# Designing a minibinder against a DUF367 domain

The target is a DUF367 domain-containing protein from the PVC group of bacteria.

Target sequence: MAPSALIIVRRGEDPRKCTVRLLRGTPGLDFLPYPLRRRPDLSRHLLLAPDAQLLTIADAGRPLLLLDASWRHAAAMRRAIGPVEARSIPPGWQTAYPRRSKTHADPATGLATIEALFAALCTFGLRDDSLLRCYPWRHAFLALNRDLLPPD

The site has two parts. One includes Pro15, Arg16, Arg21, Leu22 and Arg24. The other runs from Arg133 to His139, mostly as a loop, with the last two residues in a helix. The binder is a helical protein of 67 residues.

Starting binder: SKEEKELVKLLYKKLKEYFKEKGKDVEKADKYLDGQMIRPLIYNWKQDGITSKEGIVKEFKEFIKKL

Predicted starting complex, target first:
């Protein structure tokens, strides 16, 4: 099955940090800019966020929601969007995205947005490495997480 | 290696030529493709079986159309 996700990308973010930018046009992946012109219907979506109920394969019928922004801005975006059911990526996934302590002063890392999307789809048993085709750290990410990958 | 450094420089040149050709701000090209990203892209393409310089340049040209 094709992935189903809505990715809301904050305007003004450094394009180099937007790991999902090159996925535009992928079937099942929708993109909206933040601020939103109209609030989409999010009643069926599961927001990928920290400190929520763990994502499981039982969630596979629900479309995902991802917020692509720095930590400072993602919290504001989440409040503006309003309540949405949330899930956390299961533990053990490791990022291959390089850290940049002097750029944007980001806190210590969770997964890059494309890595979180891929990990969530893997949790659903929907591994599709072609989603990572244009991701520079594809091979490093797959190697780091080899033991978590479902069969391709 | 010297060959790899020359290839990275060539790919950067191709990126800037593309931005100029499309009327994009050439000085902002680095905002879309960090220098740290080119070597991993070359590695990925080589692992996918694209090992010639000409093939890598071709892949890069298709990649930057998506930026």
């Amino acid at each position: 099955m094709a992935p189903s996700a809505l990715i809301i990308v904050r305007r003004g973010e450094d394009p180099r940090k937007c790991t999902v930018r090159l996925l535009r046009g992928t079937p099942g992946l929708d993109f909206l800019p933040y601020p939103l012109r109209r609030r989409p219907d999010l009643s069926r979506h599961l927001l990928l966020a920290p400190d929520a109920q763990l994502l499981t394969i039982a969630d596979a019928g629900r479309p995902l929601l991802l917020l692509d922004a720095s930590w400072r801005h993602a919290a504001a975006m989440r409040r503006a969007i309003g309540p949405v059911e949330a899930r956390s990526i299961p533990p053990g996934w490791q990022t291959a995205y390089p850290r940049r302590s002097k750029t944007h002063a980001d806190p210590a890392t969770g997964l890059a947005t494309i890595e979180a999307l891929f990990a969530a789809l893997c949790t659903f048993g929907l591994r599709d490495d072609s989603l990572l085709r244009c991701y520079p750290w594809r091979h490093a990410f797959l190697a780091l997480n080899r033991d978590l990958l479902p069969p391709d | 290696s010297k060959e790899e450094k020359e290839l990275v420089k060539l790919l950067y040149k191709k990126l800037k030529e593309y931005f100029k050709e499309k009327g994009k701000d050439v000085e902002k090209a680095d905002k879309y493709l960090d220098g740290q990203m080119i070597r991993p892209l070359i590695y990925n393409w080589k692992q996918d079986g694209i090992t010639s310089k000409e093939g890598i340049v071709k892949e890069f040209k298709e990649f930057i159309k998506k930026l």

Structures and outcomes here are computed, not measured, with each edit's effect inferred from how a predictive model judges the interface. Every edit is made on the best design so far and compared with it.

## Helix 4 and the opposite end of the chain

What happens with Phe63→Val, in the binder's helix 4? The modelled interface improves. Phenylalanine lies against the target's Leu22 and Cys134, whereas valine keeps only Cys134. The binder's Lys66 now reaches Leu22 and no longer sits near the like charge of the target's Arg133. A smaller hydrophobic side chain may let this helix settle more comfortably. Val63 is carried forward.

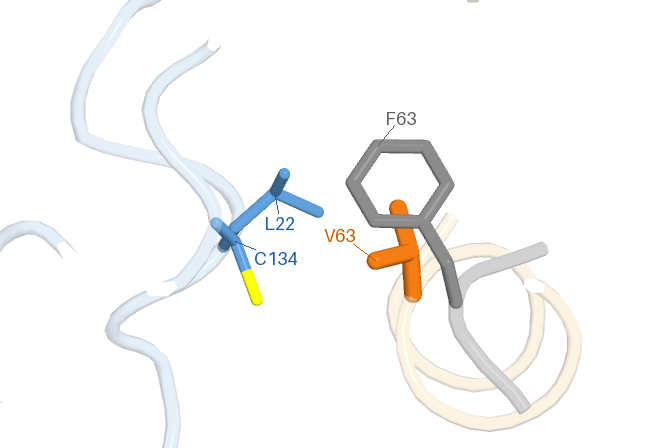
Phe63→Val beside the target's Leu22 and Cys134, with the old side chain in gray, the new one in orange and target residues in blue. Dashes in these pictures mark polar contacts in a single prediction; some don't hold up in repeat predictions, and the text doesn't count them.

Does reversing a charge in helix 1, with Glu6→Lys, make a difference? Predicted affinity stays about the same. Neither side chain makes lasting contact with the target, which probably explains why the charge matters so little. Glu6 stays.

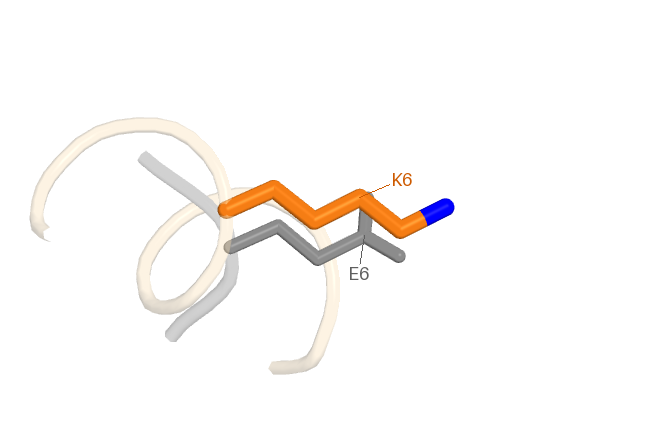
Glu6→Lys, with no target residue near enough to be shown.

## Helices 2 and 3

How does a larger aromatic residue fare in helix 2, with Tyr32→Trp? It is expected to reduce affinity. Tyrosine rests against the target's Pro15 and Arg21. Tryptophan keeps Pro15 but trades the packing against Arg21 for a backbone hydrogen bond to it. A flat ring can stack well along an arginine, and the new bond apparently does not make up for the lost fit. Tyr32 is kept.

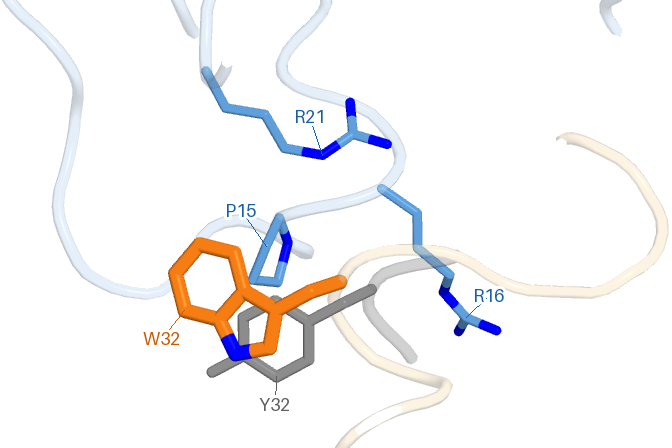
Tyr32→Trp near the target's Pro15, Arg16 and Arg21.

What about tryptophan in helix 3, with Pro40→Trp? The modelled interface deteriorates sharply. Proline nestles against the target's Pro136 and Trp137, but with tryptophan the binder can no longer be placed reliably. There are no trustworthy new contacts to inspect, though a double ring plausibly needs more room than this spot offers.

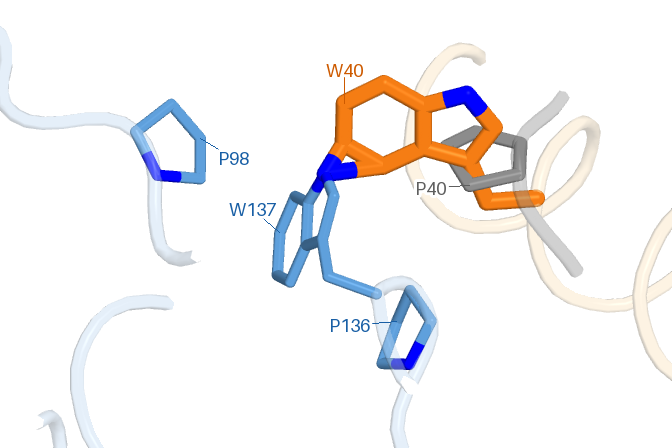
Pro40→Trp with the target's Pro98, Pro136 and Trp137.

And a medium-sized hydrophobic residue, Pro40→Ile? This design is expected to be a much weaker binder. Again the prediction gives no dependable arrangement to replace proline's fit against the target's Pro136 and Trp137. Proline's ring folds back onto its own backbone, while isoleucine projects outward and may hold the surfaces apart. Neither substitution is kept.

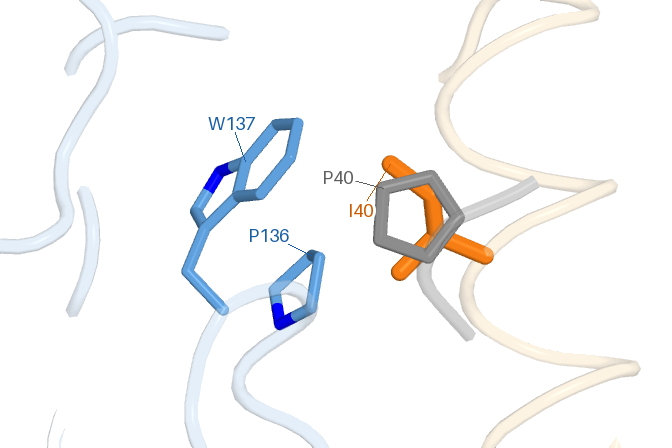
Pro40→Ile next to the target's Pro136 and Trp137.

## Position 63 and the flanks of helix 3

What follows from removing a side chain altogether, with Val63→Gly? Predicted affinity falls steeply. Valine covers the target's Cys134, and with glycine the position of the whole binder becomes uncertain. Glycine offers no side chain to pack and tends to loosen helices. Together with the phenylalanine result, this suggests that the position needs some hydrophobic bulk, but only a moderate amount. Val63 remains.

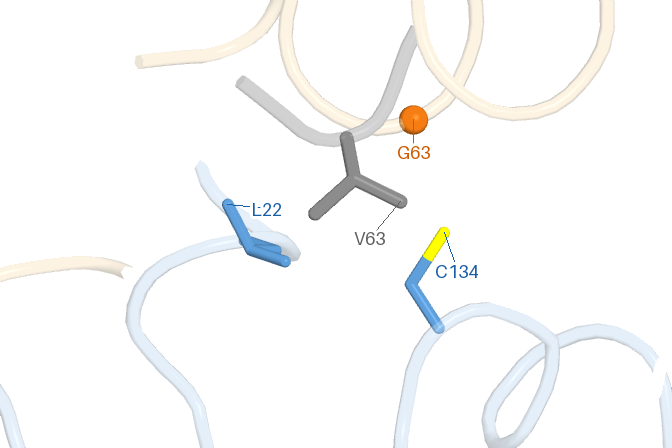
Val63→Gly beside the target's Leu22 and Cys134.

Does a negative charge in helix 3, from Gln47→Glu, change anything? The modelled interface is essentially unchanged. Glutamine and glutamate have nearly the same shape, and both lean on the target's His139. The charge seems to add little to that contact, so Gln47 stays.

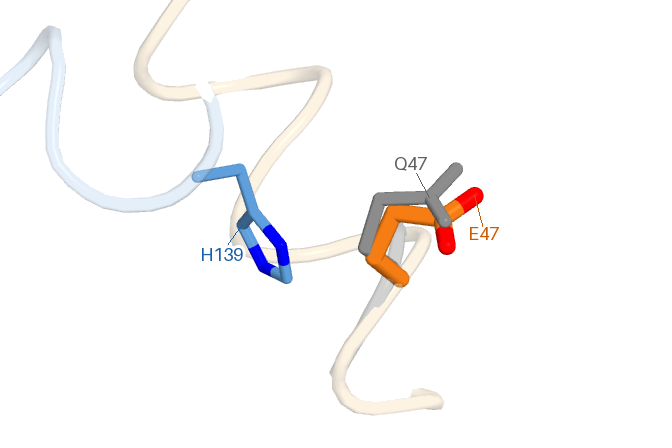
Gln47→Glu against the target's His139.

How does Leu33→Asp play out in the loop before helix 3? It is predicted to weaken binding greatly. Leucine only grazes the target's Arg16, and aspartate makes no persistent contact. Two neighbouring contacts also disappear: the binder's Tyr32 leaves the target's Arg21, and the binder's Met37 leaves Arg16. Leucine may therefore help shape the loop that positions these residues, a job poorly suited to a short, charged side chain. It is retained.

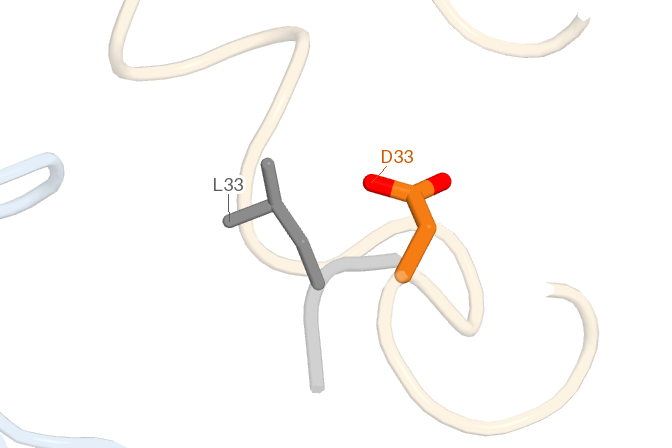
Leu33→Asp, with the earlier binder laid onto the new pose and no target residue close enough to draw.

## Helix 3 along the target's loop

What does a long, positive side chain do in Asn44→Lys? Predicted affinity drops a long way. Asparagine hydrogen-bonds to the backbone of the target's Tyr135 and Pro136 and touches Arg138 and His139. The lysine design has no reliable placement. Lysine probably cannot reproduce the bonding geometry of a short amide, and it would also bring positive charge toward Arg138. Asn44 stays.

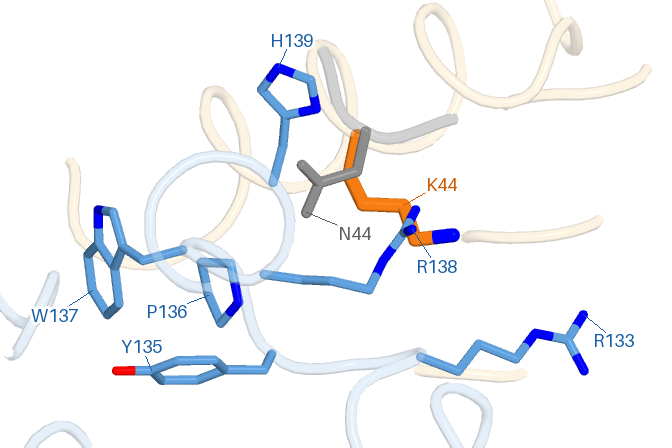
Asn44→Lys laid onto the earlier design's pose, beside the target's Arg133 and Tyr135 through His139.

One turn along the helix, what comes of Gln47→Thr? The design is expected to bind about as well as the best design so far. Glutamine lies against the target's His139, while the shorter threonine only brushes it. As with glutamate, the result suggests that little depends on the details of this contact. Gln47 is left in place.

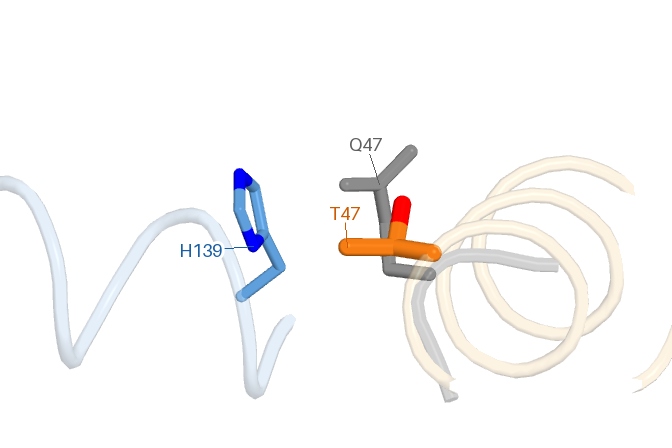
Gln47→Thr near the target's His139.

## The end of helix 4

How does a hydrophobic replacement, Lys66→Ile, turn out? It is expected to reduce affinity substantially. Both side chains touch the target's Leu22, so the local contacts do not explain the result. Elsewhere, the binder's Tyr32 exchanges its packing against the target's Arg21 for a backbone hydrogen bond, as tryptophan did at that position. This may signal a less favourable seating of the binder.

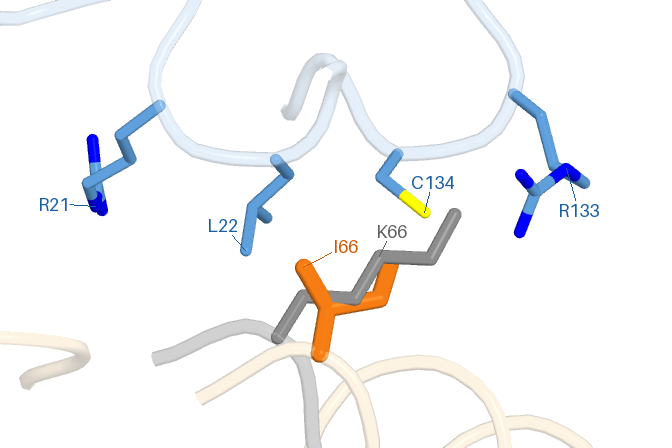
Lys66→Ile among the target's Arg21, Leu22, Arg133 and Cys134.

And an aromatic one, Lys66→Tyr? The modelled interface deteriorates, though less than with isoleucine. Tyrosine gives up lysine's contact with the target's Leu22 and rests on Arg24 instead. Lysine combines a flexible hydrocarbon stem with a charged tip, and neither replacement offers both, which may be why both fall short. Lys66 is kept.

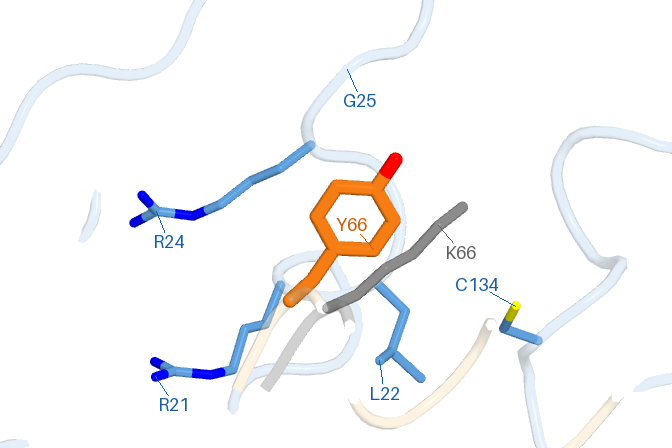
Lys66→Tyr with the target's Arg21, Leu22, Arg24, Gly25 and Cys134.

## Helix 3 around the target's Pro136

What is the effect of Leu41→Phe, in helix 3? This design is expected to be a far weaker binder. Phenylalanine touches the target's Cys134 and Pro136 just as leucine does, but the surroundings shift. The binder's Met37 loses Pro136, its Val63 loses Cys134, and its Tyr32 stops packing against Arg21. New backbone hydrogen bonds link the binder's Asp30 to the target's Arg16, and Tyr32 to Arg21, apparently without compensating. The larger ring seems to keep its own contacts at its neighbours' expense, and Leu41 stays.

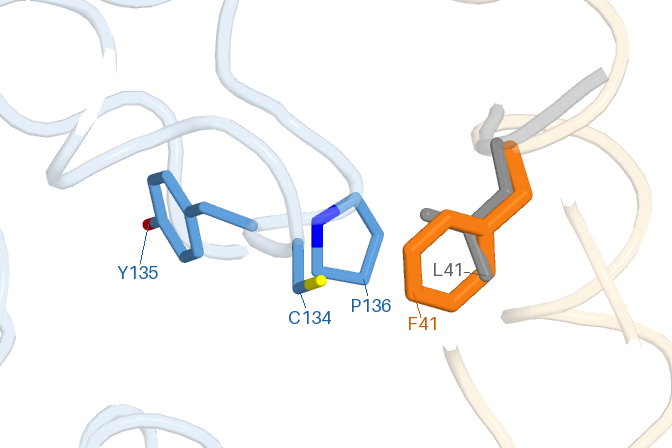
Leu41→Phe against the target's Cys134, Tyr135 and Pro136.

What about the neighbouring edit Pro40→Ala? Predicted affinity rises. Alanine meets the same target residues as proline, Pro136 and Trp137, so the contacts alone do not account for the gain. Its methyl group may suit a tight space that tryptophan and isoleucine overfill, and alanine generally favours helices more than proline does. Ala40 joins Val63 in the best design so far.

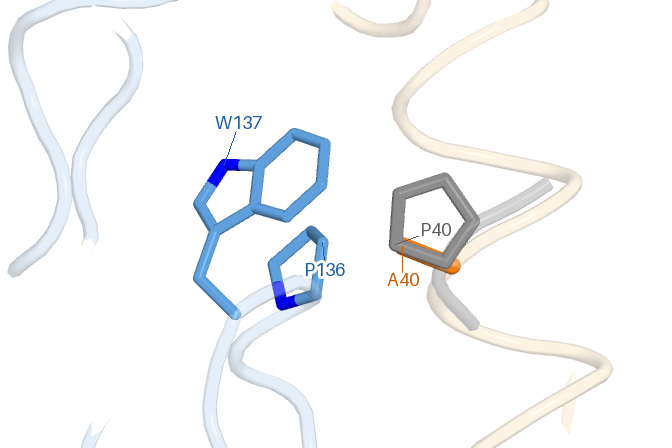
Pro40→Ala beside the target's Pro136 and Trp137.

How does this design respond to Asn44→Ile? The edit is predicted to weaken binding severely. Asparagine here bonds to the backbone of the target's Tyr135 and Pro136, and it also touches Arg138 and shares a backbone hydrogen bond with it. With isoleucine, no convincing complex emerges. Since both a charged and a hydrophobic replacement fare so badly, the amide's hydrogen bonds are the likely requirement. Asn44 is retained.

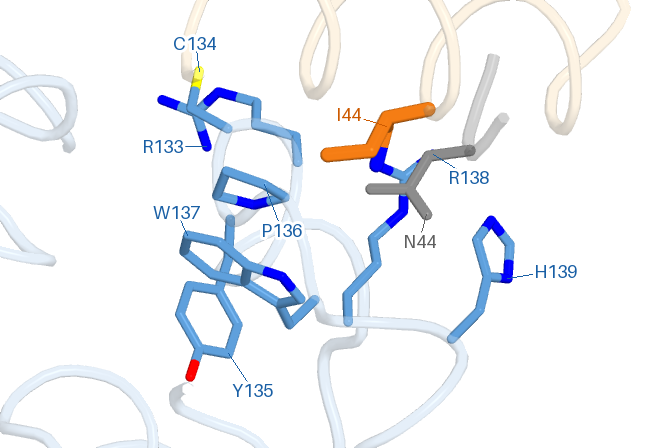
Asn44→Ile alongside the target's Arg133 through His139.

What do two extra methyl groups do in Ala40→Val? The modelled interface deteriorates drastically. Alanine fits against the target's Pro136 and Trp137, whereas the valine design cannot be positioned with any certainty. Valine is close to proline in size, so shape probably matters too: like isoleucine, it branches right next to the backbone, where there may be no room. Ala40 stays.

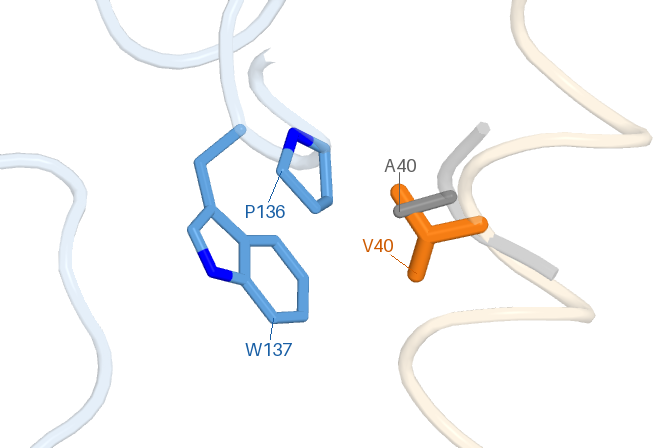
Ala40→Val next to the target's Pro136 and Trp137.

## What the target asks of a binder

The best design overall carries Phe63→Val + Pro40→Ala. Its interface is modelled with confidence, and it is expected to be a much stronger binder than the starting design.

Final binder: SKEEKELVKLLYKKLKEYFKEKGKDVEKADKYLDGQMIRALIYNWKQDGITSKEGIVKEFKEVIKKL

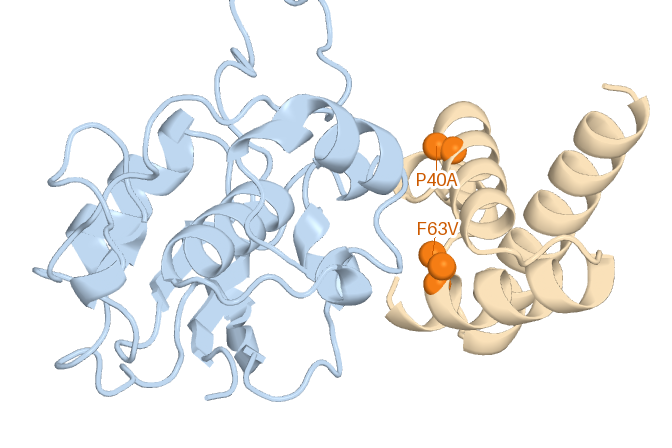
The whole final complex, with the target in pale blue, the binder in pale orange and the side chains that differ from the start as orange spheres.

The predictions favour a binder whose helix 3 lies close along the target's loop around Pro136. That calls for alanine at binder position 40, against Pro136 and Trp137, and leucine at 41, also against Pro136. At position 44 they favour asparagine, whose amide can bond to the loop's backbone.

On the flanks, they favour a modest hydrophobic residue such as Val63 over the target's Cys134, and Tyr32 against its Pro15 and Arg21, with Leu33 probably supporting the adjacent binder loop. Lysine is preferred at 66, where in the final model it touches the target's Leu22 and Cys134 and hydrogen-bonds to the backbone of Arg24. The binder's Asp34, Asp48 and Glu59 form salt bridges with the target's Arg16, Arg138 and Arg133 respectively, although no edit tests their contribution. Positions 6 and 47 tolerate the substitutions tried.

The predictions argue against bulky or branched side chains at 40, larger rings at 32 and 41, and loss of the amide at 44. They also disfavour aspartate at 33, glycine at 63, and isoleucine or tyrosine at 66. Overall, they favour compact side chains that let the helices sit close to the target while preserving the hydrogen bonds to its loop.